A nanobody against Major surface protein 3, substitution by substitution

Target sequence, Major surface protein 3: MREESSPGGQSSSPGARGERPDVDHLDAALNHVDTQLSSGHIAAGAAKGILYSLIETLGALVGDPDLPDHARSGYEGLLETARALRARLGK

Starting nanobody sequence: QVQLQESGGGLVQAGGSLRLSCAGSGRLSDFKAVAWFRQAPGKEREFVSSIRFRSGLPVYRDSVKGRFTIARDNAANAVYLQMNSLKPEDTAVYYCAASEGNFLSEYWGQGTQVTVSS

Predicted complex (target, then binder):
């Protein structure tokens, strides 16, 4: 299935303007997927697409050598959450 | 403002079990998630496990999957981490953290020491 229903993701390059990706939007997107999957109201293909983008973005943040150490473990938590949600969909 | 209190740490032999508890002064179910982090001396703090309150989704770092189980108890206003098959590399100070938003680490407890001897 090739459904994409995301209204357009946040796109940012690490360090391009000295701004980090907007963590509130990453967490909001993750929470949205979690909520919709819990209610049964999101197509699995759309959820997988959103989660793929989140995992790629979070993986880049966790791997960024310029990320403050105290923030890295928090992004690791979000990354593992996105992976857990994707795994749930693999059923 | 919320204060978190961890308990249940201690000294245990390898292969043993411990159960950590995280209690809050405010209602934990008002947060998006509660997480456990750990930090061993000289190492970066690392994510261990989390539970999202809306869905109940448990999340684990790979190295603890199958050995640790996270659970919430809304009536007791607590989150628990059951740690089985403990290994010396699990030795660390374990921190409970609660998140209202962006990071799983906005409110932190004081930590509880877990020491696993062989």

The site was largely helical, with one stretch of the target running from Val23 to Thr35 and another from Arg72 to Arg88, preceded by the loop residues Asp69 and His70. The starting nanobody met it with CDR2, CDR3 and part of its framework, including Phe37 against target Ser73 and Phe47 against target Glu76, Gly77 and Glu80. Residues are numbered sequentially along each chain, not by an antibody scheme. All structures and effects on binding described here were computed with a model, and none was measured. Each trial altered the best design so far, called the template, and was compared with it.

Trial 1 combined Pro58Glu/Asn102Gly/Leu104Val. In CDR2, Pro58 had only grazed target Ala84 and Arg88. In CDR3, Asn102 had lain against target Asp24 and hydrogen bonded to it, while Leu104 had no lasting contact. The combination was predicted to boost binding and became the template. Val104 now rested on target Val23 and Asp27, Gly102 brushed Asp27 and Asn31, and Glu58 brushed Ala84. A flexible glycine and a compact valine may have helped CDR3 settle against the helix, but their effects could not be separated from each other or from that of Glu58.

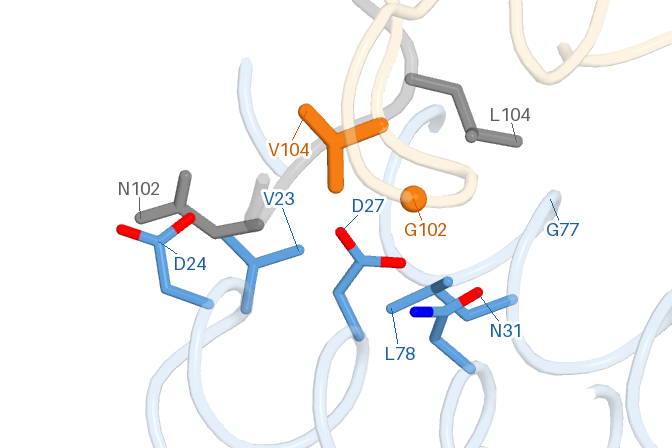
Leu104Val and Asn102Gly near target Val23, Asp24, Asp27 and Asn31, with old side chains in gray, new ones in orange and target residues in blue. Dashes in these pictures mark polar contacts in a single prediction; only those that persist from model to model count as bonds in the text.

Trial 2 made Phe53Trp, enlarging a CDR2 aromatic that had no persistent contact with the target. By the model, the variant was more likely to bind, and it was carried forward. Trp53 made no steady contact either, but the binder's Lys32 gained a hydrogen bond to target Asn31, and its Val104 came to rest on target Leu78. Any benefit was presumably indirect, perhaps through the way the larger ring supported neighboring loops.

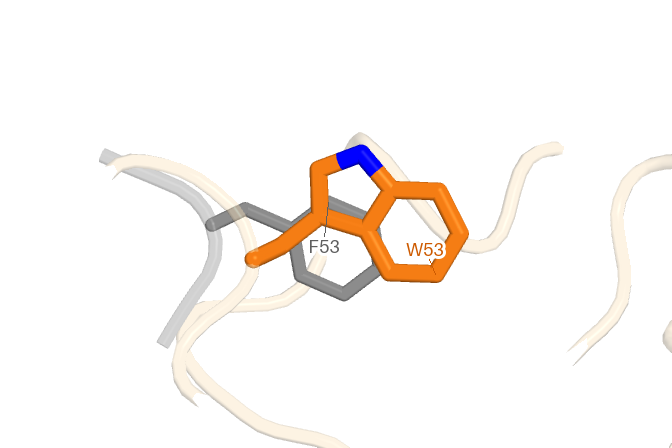
Phe53Trp, with no target residue near enough to be drawn.

Trial 3 tested Gly102Ser in CDR3, where the glycine lay lightly against target Asp27 and Asn31. The substitution was predicted to diminish binding and was dropped. Ser102 pressed on Asp27 and binder Val104 gained contact with target Val23, but binder Lys32 and the Gly101 backbone both lost their hydrogen bonds to target Asn31. Even a small side chain seemed enough to disturb the loop's seating.

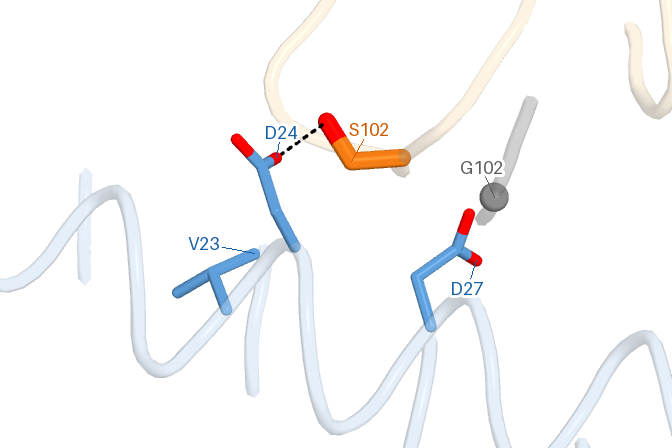
Gly102Ser near target Val23, Asp24 and Asp27, with the old binder laid onto the new pose.

Trial 4 introduced Val59Lys/Gly101Asn/Gly102Glu. Val59 in CDR2 had sat against target Glu80, Thr81 and Ala84, the Gly101 backbone had bonded to Asn31, and Gly102 had skimmed Asp27 and Asn31. The model judged the variant far less likely to bind. It could not place the nanobody with confidence, so no new contacts could be read. Three small residues had grown at once, and Glu102 may also have brought negative charge close to Asp27.

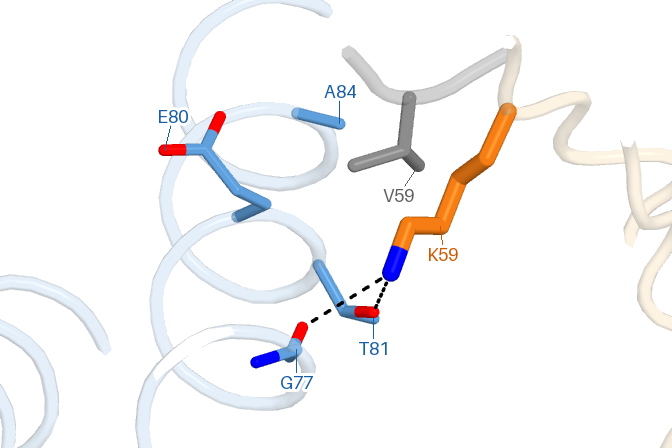
Val59Lys beside target Gly77, Glu80, Thr81 and Ala84.

Trial 5 changed that CDR2 position alone with Val59His, replacing the valine nestled against target Glu80, Thr81 and Ala84. This was predicted to be severely damaging, and no reliable arrangement of the complex emerged. A short, branched, nonpolar side chain can fit closely against a helix face, and the larger, more polar imidazole probably could not use the same space.

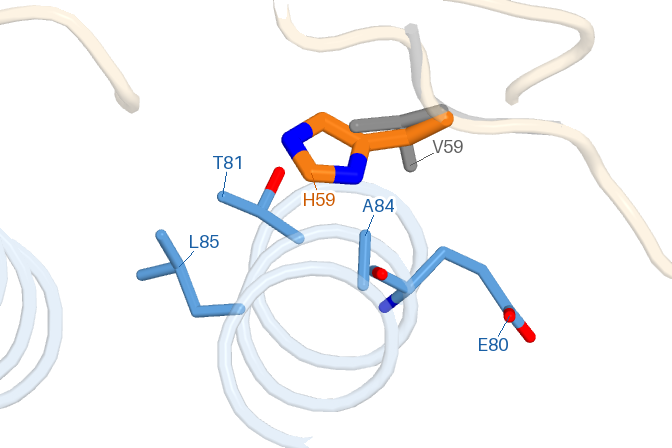
Val59His near target Glu80, Thr81, Ala84 and Leu85, with the variant laid onto the earlier pose.

Trial 6 brought together Val59Phe/Gly101Leu/Gly102Arg, at the valine facing target Glu80, Thr81 and Ala84 and the two glycines next to target Asn31. Predicted binding fell sharply, and the nanobody's position was again uncertain. Phenylalanine kept position 59 nonpolar and arginine offered a charge complementary to Asp27, yet the set fared poorly. Crowding was a plausible cause, although no single substitution could be blamed.

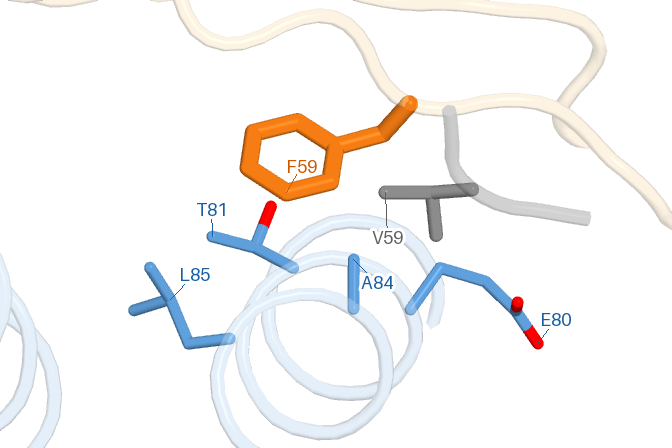
Val59Phe beside target Glu80, Thr81, Ala84 and Leu85.

Trial 7 tested Arg54Leu/Ser55Arg/Phe103Leu. In the template's CDR2, Arg54 had no stable contact and Ser55 just reached target Arg88. Phe103 in CDR3 lay across target Leu30, Asn31, Asp34 and Thr81, with its backbone bonded to Asp27. The variant was much less likely to bind, by the model. Leu54 stayed clear of the target, Leu103 moved onto Gly77 and Leu78, and Arg55 formed a salt bridge with Asp34. Meanwhile, binder Arg52 lost its own bridge to Asp34, and binder Lys32 lost its hydrogen bond to Asn31. The new ion pair apparently just replaced an existing one while the ring's broad contact disappeared.

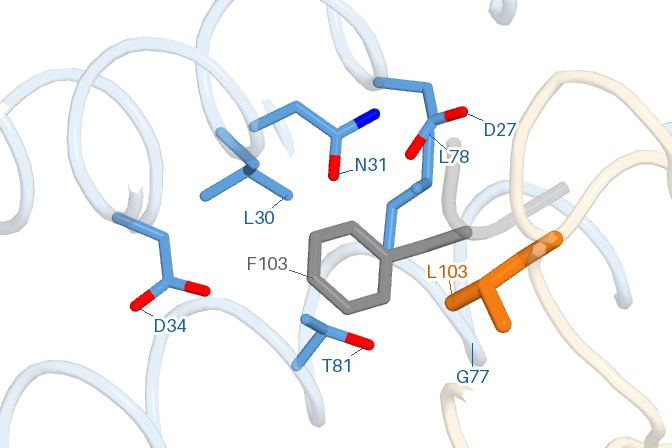
Phe103Leu among target Asp27, Leu30, Asn31, Asp34, Gly77, Leu78 and Thr81.

Trial 8 made Lys32Asn in CDR1, where the lysine hydrogen bonded to target Asn31 and formed a salt bridge with Asp34. The substitution was predicted to be damaging. The nanobody shifted, with Asn32 bonding to target Asp27 and binder Arg52 leaving Asp34 for Asp27. Binder Ser55 and Phe103 picked up contacts with target Asp34 and Gly74, respectively, but the Gly101 backbone lost Asn31. The lysine's reach and charge had probably helped to hold the binder in register along the helix.

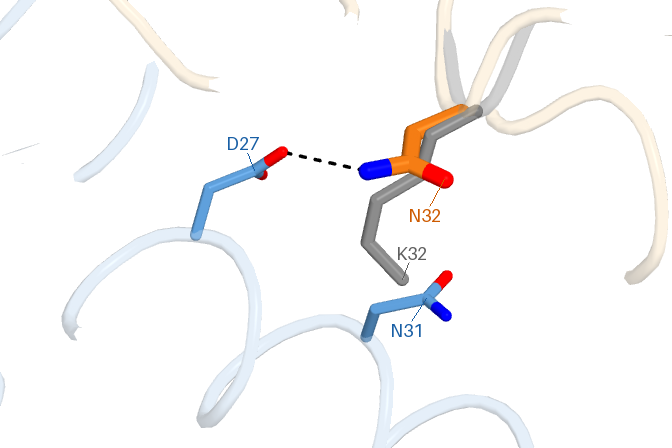
Lys32Asn near target Asp27 and Asn31, with the old binder laid onto the new pose.

Trial 9 tried Leu57Val at a CDR2 residue that leaned on target Ala84, Leu85 and Arg88. It was predicted to diminish binding greatly. Val57 kept only the contact with Arg88. Valine is also hydrophobic but is shorter, and it evidently could not reach the nonpolar patch formed by Ala84 and Leu85.

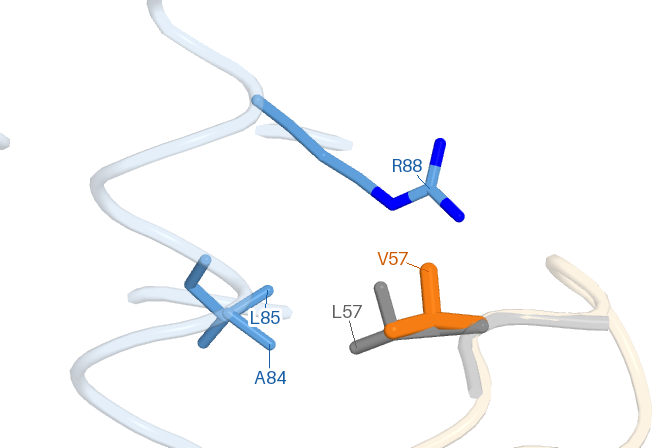
Leu57Val beside target Ala84, Leu85 and Arg88.

Trial 10 reversed a CDR2 charge with Arg52Glu. The arginine had lain against target Asp34 and formed a salt bridge with it. The model made this variant far less likely to bind and found no trustworthy placement for it. Repulsion between the new carboxylate and Asp34 was the simplest explanation.

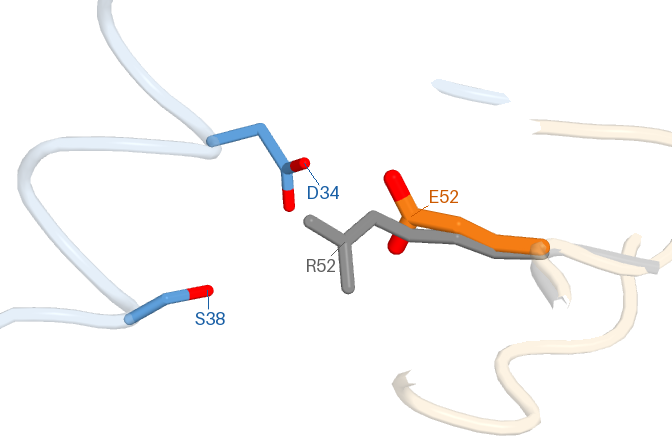
Arg52Glu near target Asp34 and Ser38, with the variant laid onto the earlier pose.

Trial 11 replaced the same partner of target Asp34 with a small, neutral residue, Arg52Thr. This was predicted to be advantageous, and the variant became the template. Thr52 had no steady contact with the target. Binder Ser55 gained a backbone hydrogen bond to target Arg88, while framework Arg45 lost one to the backbone of target His70. The arginine's salt bridge was therefore dispensable in the model, perhaps because binder Lys32 already paired with Asp34 and a smaller residue let CDR2 settle. This suggested that the trouble with glutamate had been its added negative charge rather than the loss of arginine.

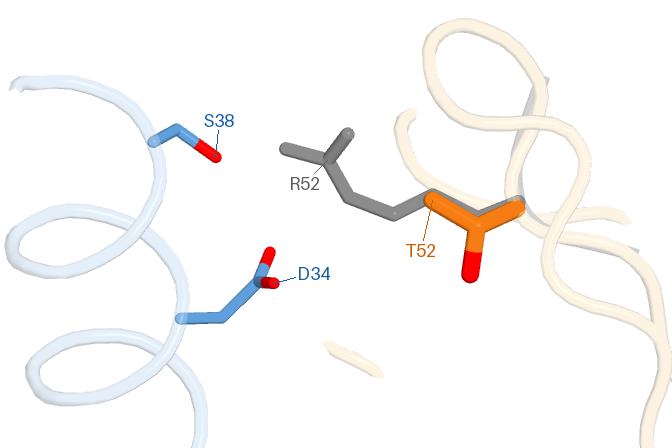
Arg52Thr near target Asp34 and Ser38.

Trial 12 combined Ser55Lys/Phe103Trp/Val104Tyr. Ser55 had made the backbone bond to target Arg88. Phe103 had covered target Leu30, Asn31, Asp34 and Thr81, Val104 had touched Asp27 and Leu78, and both had bonded to Asp27 through their backbones. The set was predicted to be highly damaging and gave no dependable model of the complex. Two enlarged neighbors may have overfilled the space between the helices, and Lys55 may have been repelled by Arg88, but these possibilities were not separated.

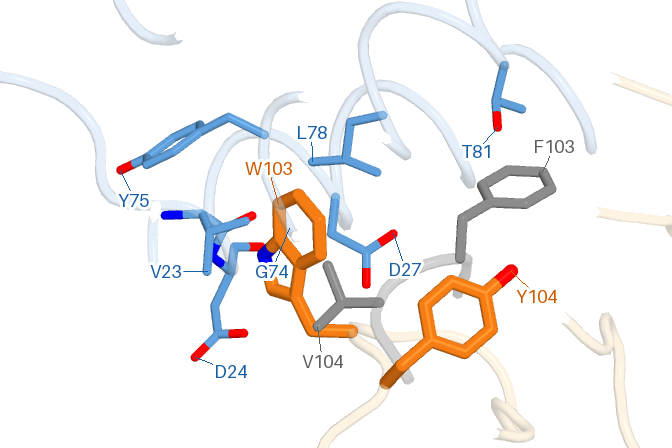
Phe103Trp and Val104Tyr near target Asp24, Asp27, Leu78 and Thr81, with the variant laid onto the earlier pose.

Trial 13 made Gly102Pro at the CDR3 glycine that skirted target Asp27 and Asn31. By the model, binding became much less likely, and the nanobody could not be confidently positioned. Proline restricts the backbone and has no amide hydrogen, so it may have prevented the shape that let the flanking residues bond to the helix. Together with the serine result, this pointed to a need for glycine's flexibility or small size.

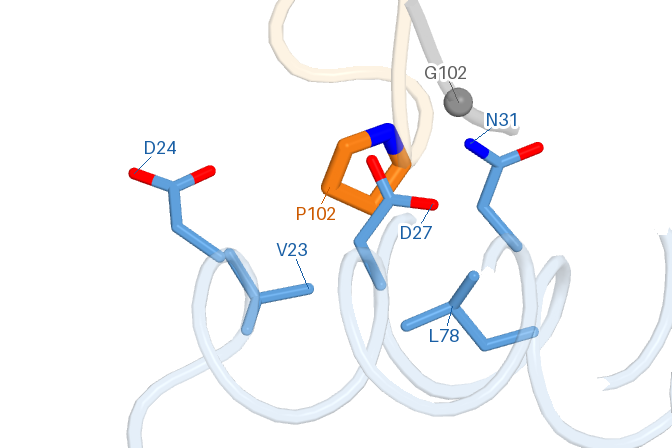
Gly102Pro near target Val23, Asp24, Asp27 and Asn31, with the variant laid onto the earlier pose.

Trial 14 introduced Lys32Arg/Gly102Ser/Phe103Met. Lys32 had engaged target Asn31 and Asp34, Gly102 had lightly touched Asp27 and Asn31, and Phe103 had spanned Leu30, Asn31, Asp34 and Thr81. A large loss of binding was predicted. Arg32 lay on Asn31 and paired with Asp27 instead of Asp34, Ser102 made a backbone bond to Asp27, and Met103 rested on Leu78. Binder Gly101 and Val104 lost their backbone bonds to the target, and Val104 also left Leu78. Keeping a positive charge at position 32 did not preserve the network, although any of the three changes could have upset it.

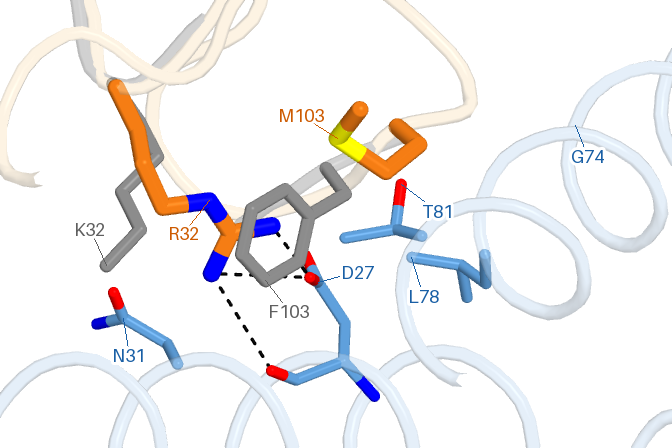
Phe103Met and Lys32Arg near target Asp27, Asn31, Leu78 and Thr81, with the old binder laid onto the new pose.

Trial 15 tested Phe103Leu by itself, removing the ring that touched target Leu30, Asn31, Asp34 and Thr81. The variant was far less likely to bind, according to the model. Leu103 kept the backbone bond to Asp27, but of those four partners it retained only Leu30. Hydrophobicity alone seemed insufficient where the ring had reached both helices.

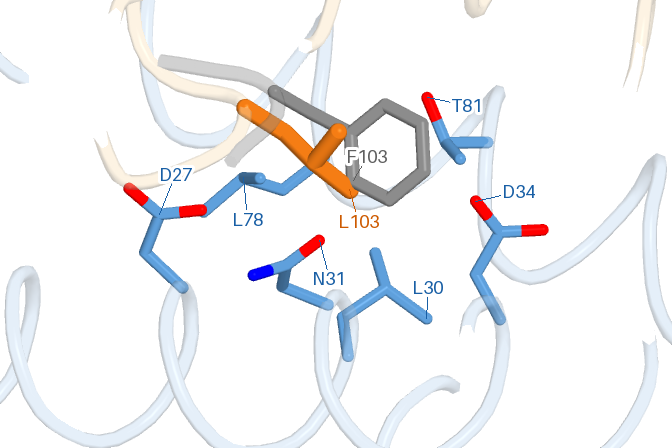
Phe103Leu among target Asp27, Leu30, Asn31, Asp34, Leu78 and Thr81.

Trial 16 made Phe103Tyr, adding a hydroxyl to the same ring between target Leu30, Asn31, Asp34 and Thr81. It was predicted to be tolerated, with about the same outcome as the template, which stayed in place. Tyr103 kept the backbone bond to Asp27, lay on Leu30, Asn31, Leu78 and Thr81, and hydrogen bonded to Asp34. The ring appeared to do the same job, and the extra bond may only have repaid the cost of taking polar groups out of water.

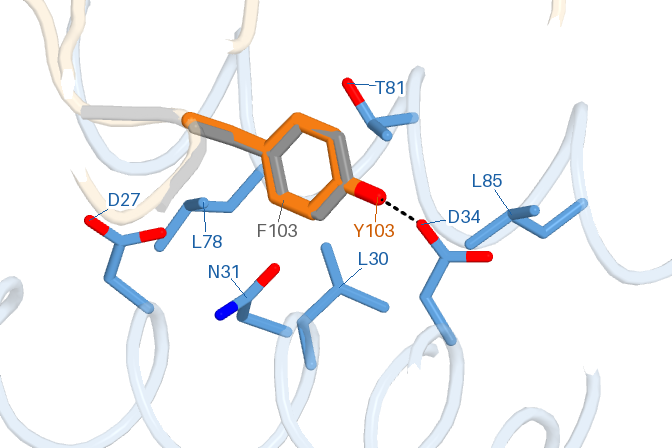
Phe103Tyr among target Leu30, Asn31, Asp34, Leu78 and Thr81.

Trial 17 tried Leu57Ala/Phe103Gly/Val104Glu. Leu57 had covered target Ala84, Leu85 and Arg88, Phe103 had bridged the two helices, and Val104 had sat on Asp27 and Leu78. The substitutions were predicted to diminish binding severely, and no credible placement remained. Together they stripped away much nonpolar surface and probably put a carboxylate beside Asp27, though the share of each was unknown.

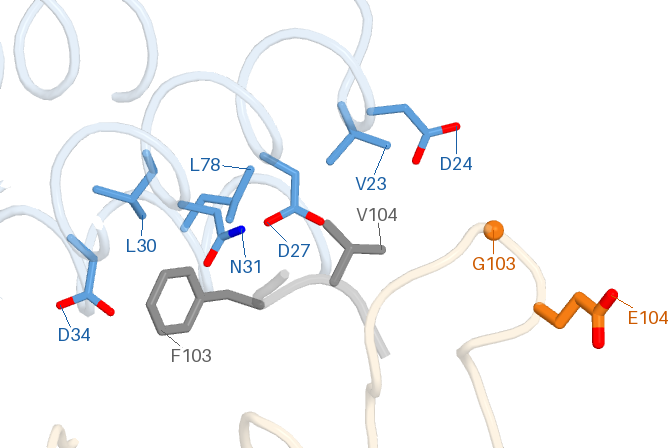
Phe103Gly and Val104Glu near target Asp27, Leu30, Asn31 and Leu78, with the variant laid onto the earlier pose.

Trial 18 tested Phe103Met alone, exchanging the ring against target Leu30, Asn31, Asp34 and Thr81 for a flexible chain. The model predicted it to be strongly damaging. Met103 retained the backbone bond to Asp27 and touched Asp34, Leu78 and Thr81, but lost Leu30 and Asn31. Like leucine, it covered only part of the ring's footprint, suggesting that a broad, flat side chain mattered here.

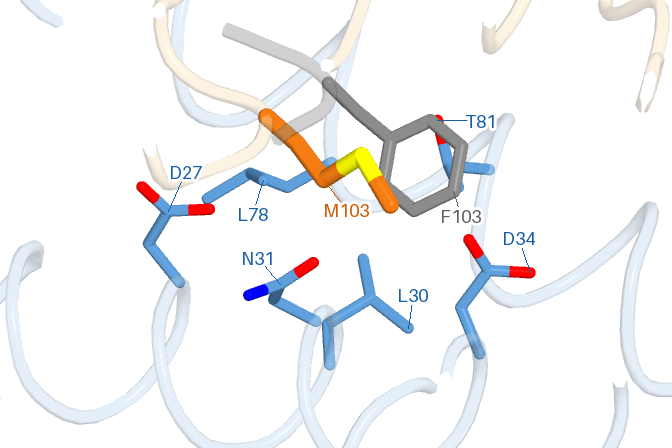
Phe103Met among target Asp27, Leu30, Asn31, Asp34, Leu78 and Thr81.

The best design overall came from trial 11 and carried Arg52Thr/Phe53Trp/Pro58Glu/Asn102Gly/Leu104Val. By the model, it was far more likely to bind than the starting nanobody, and its interface was predicted with confidence.

Final nanobody sequence: QVQLQESGGGLVQAGGSLRLSCAGSGRLSDFKAVAWFRQAPGKEREFVSSITWRSGLEVYRDSVKGRFTIARDNAANAVYLQMNSLKPEDTAVYYCAASEGGFVSEYWGQGTQVTVSS

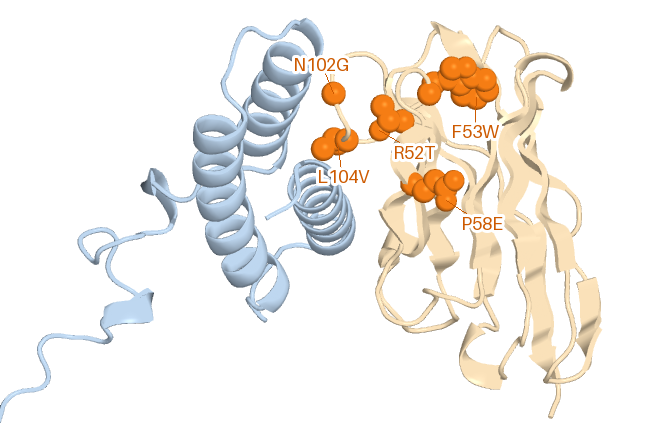
The whole final complex, with the target in pale blue, the binder in pale orange and side chains that differ from the start as orange spheres.

For this target, the predictions favored a binder that gripped both helices. Phenylalanine or tyrosine at binder position 103 covered target Leu30, Asn31 and Thr81, with Val104 beside it on Asp27 and Leu78. Glycine at 102 suited a loop whose backbone bonded to target Asn31 from position 101 and to Asp27 from 103 and 104. Lysine at 32 served Asn31 and Asp34. In CDR2, the model preferred leucine at 57 against target Ala84, Leu85 and Arg88, compact valine at 59 against Glu80 and Thr81, a small neutral residue at 52 and tryptophan at 53, the last two apparently acting indirectly. Framework Phe37, Glu44, Arg45, Phe47 and Arg61 also contacted the target between Arg72 and Glu80, but were never varied.

The predictions argued against negative charge at binder position 52, a shorter side chain at 57, added bulk at 59, serine or proline at 102, loss of the charge at 32, and nonaromatic residues at 103. They favored a close fit and intact backbone hydrogen bonds over simply adding salt bridges to this acidic site.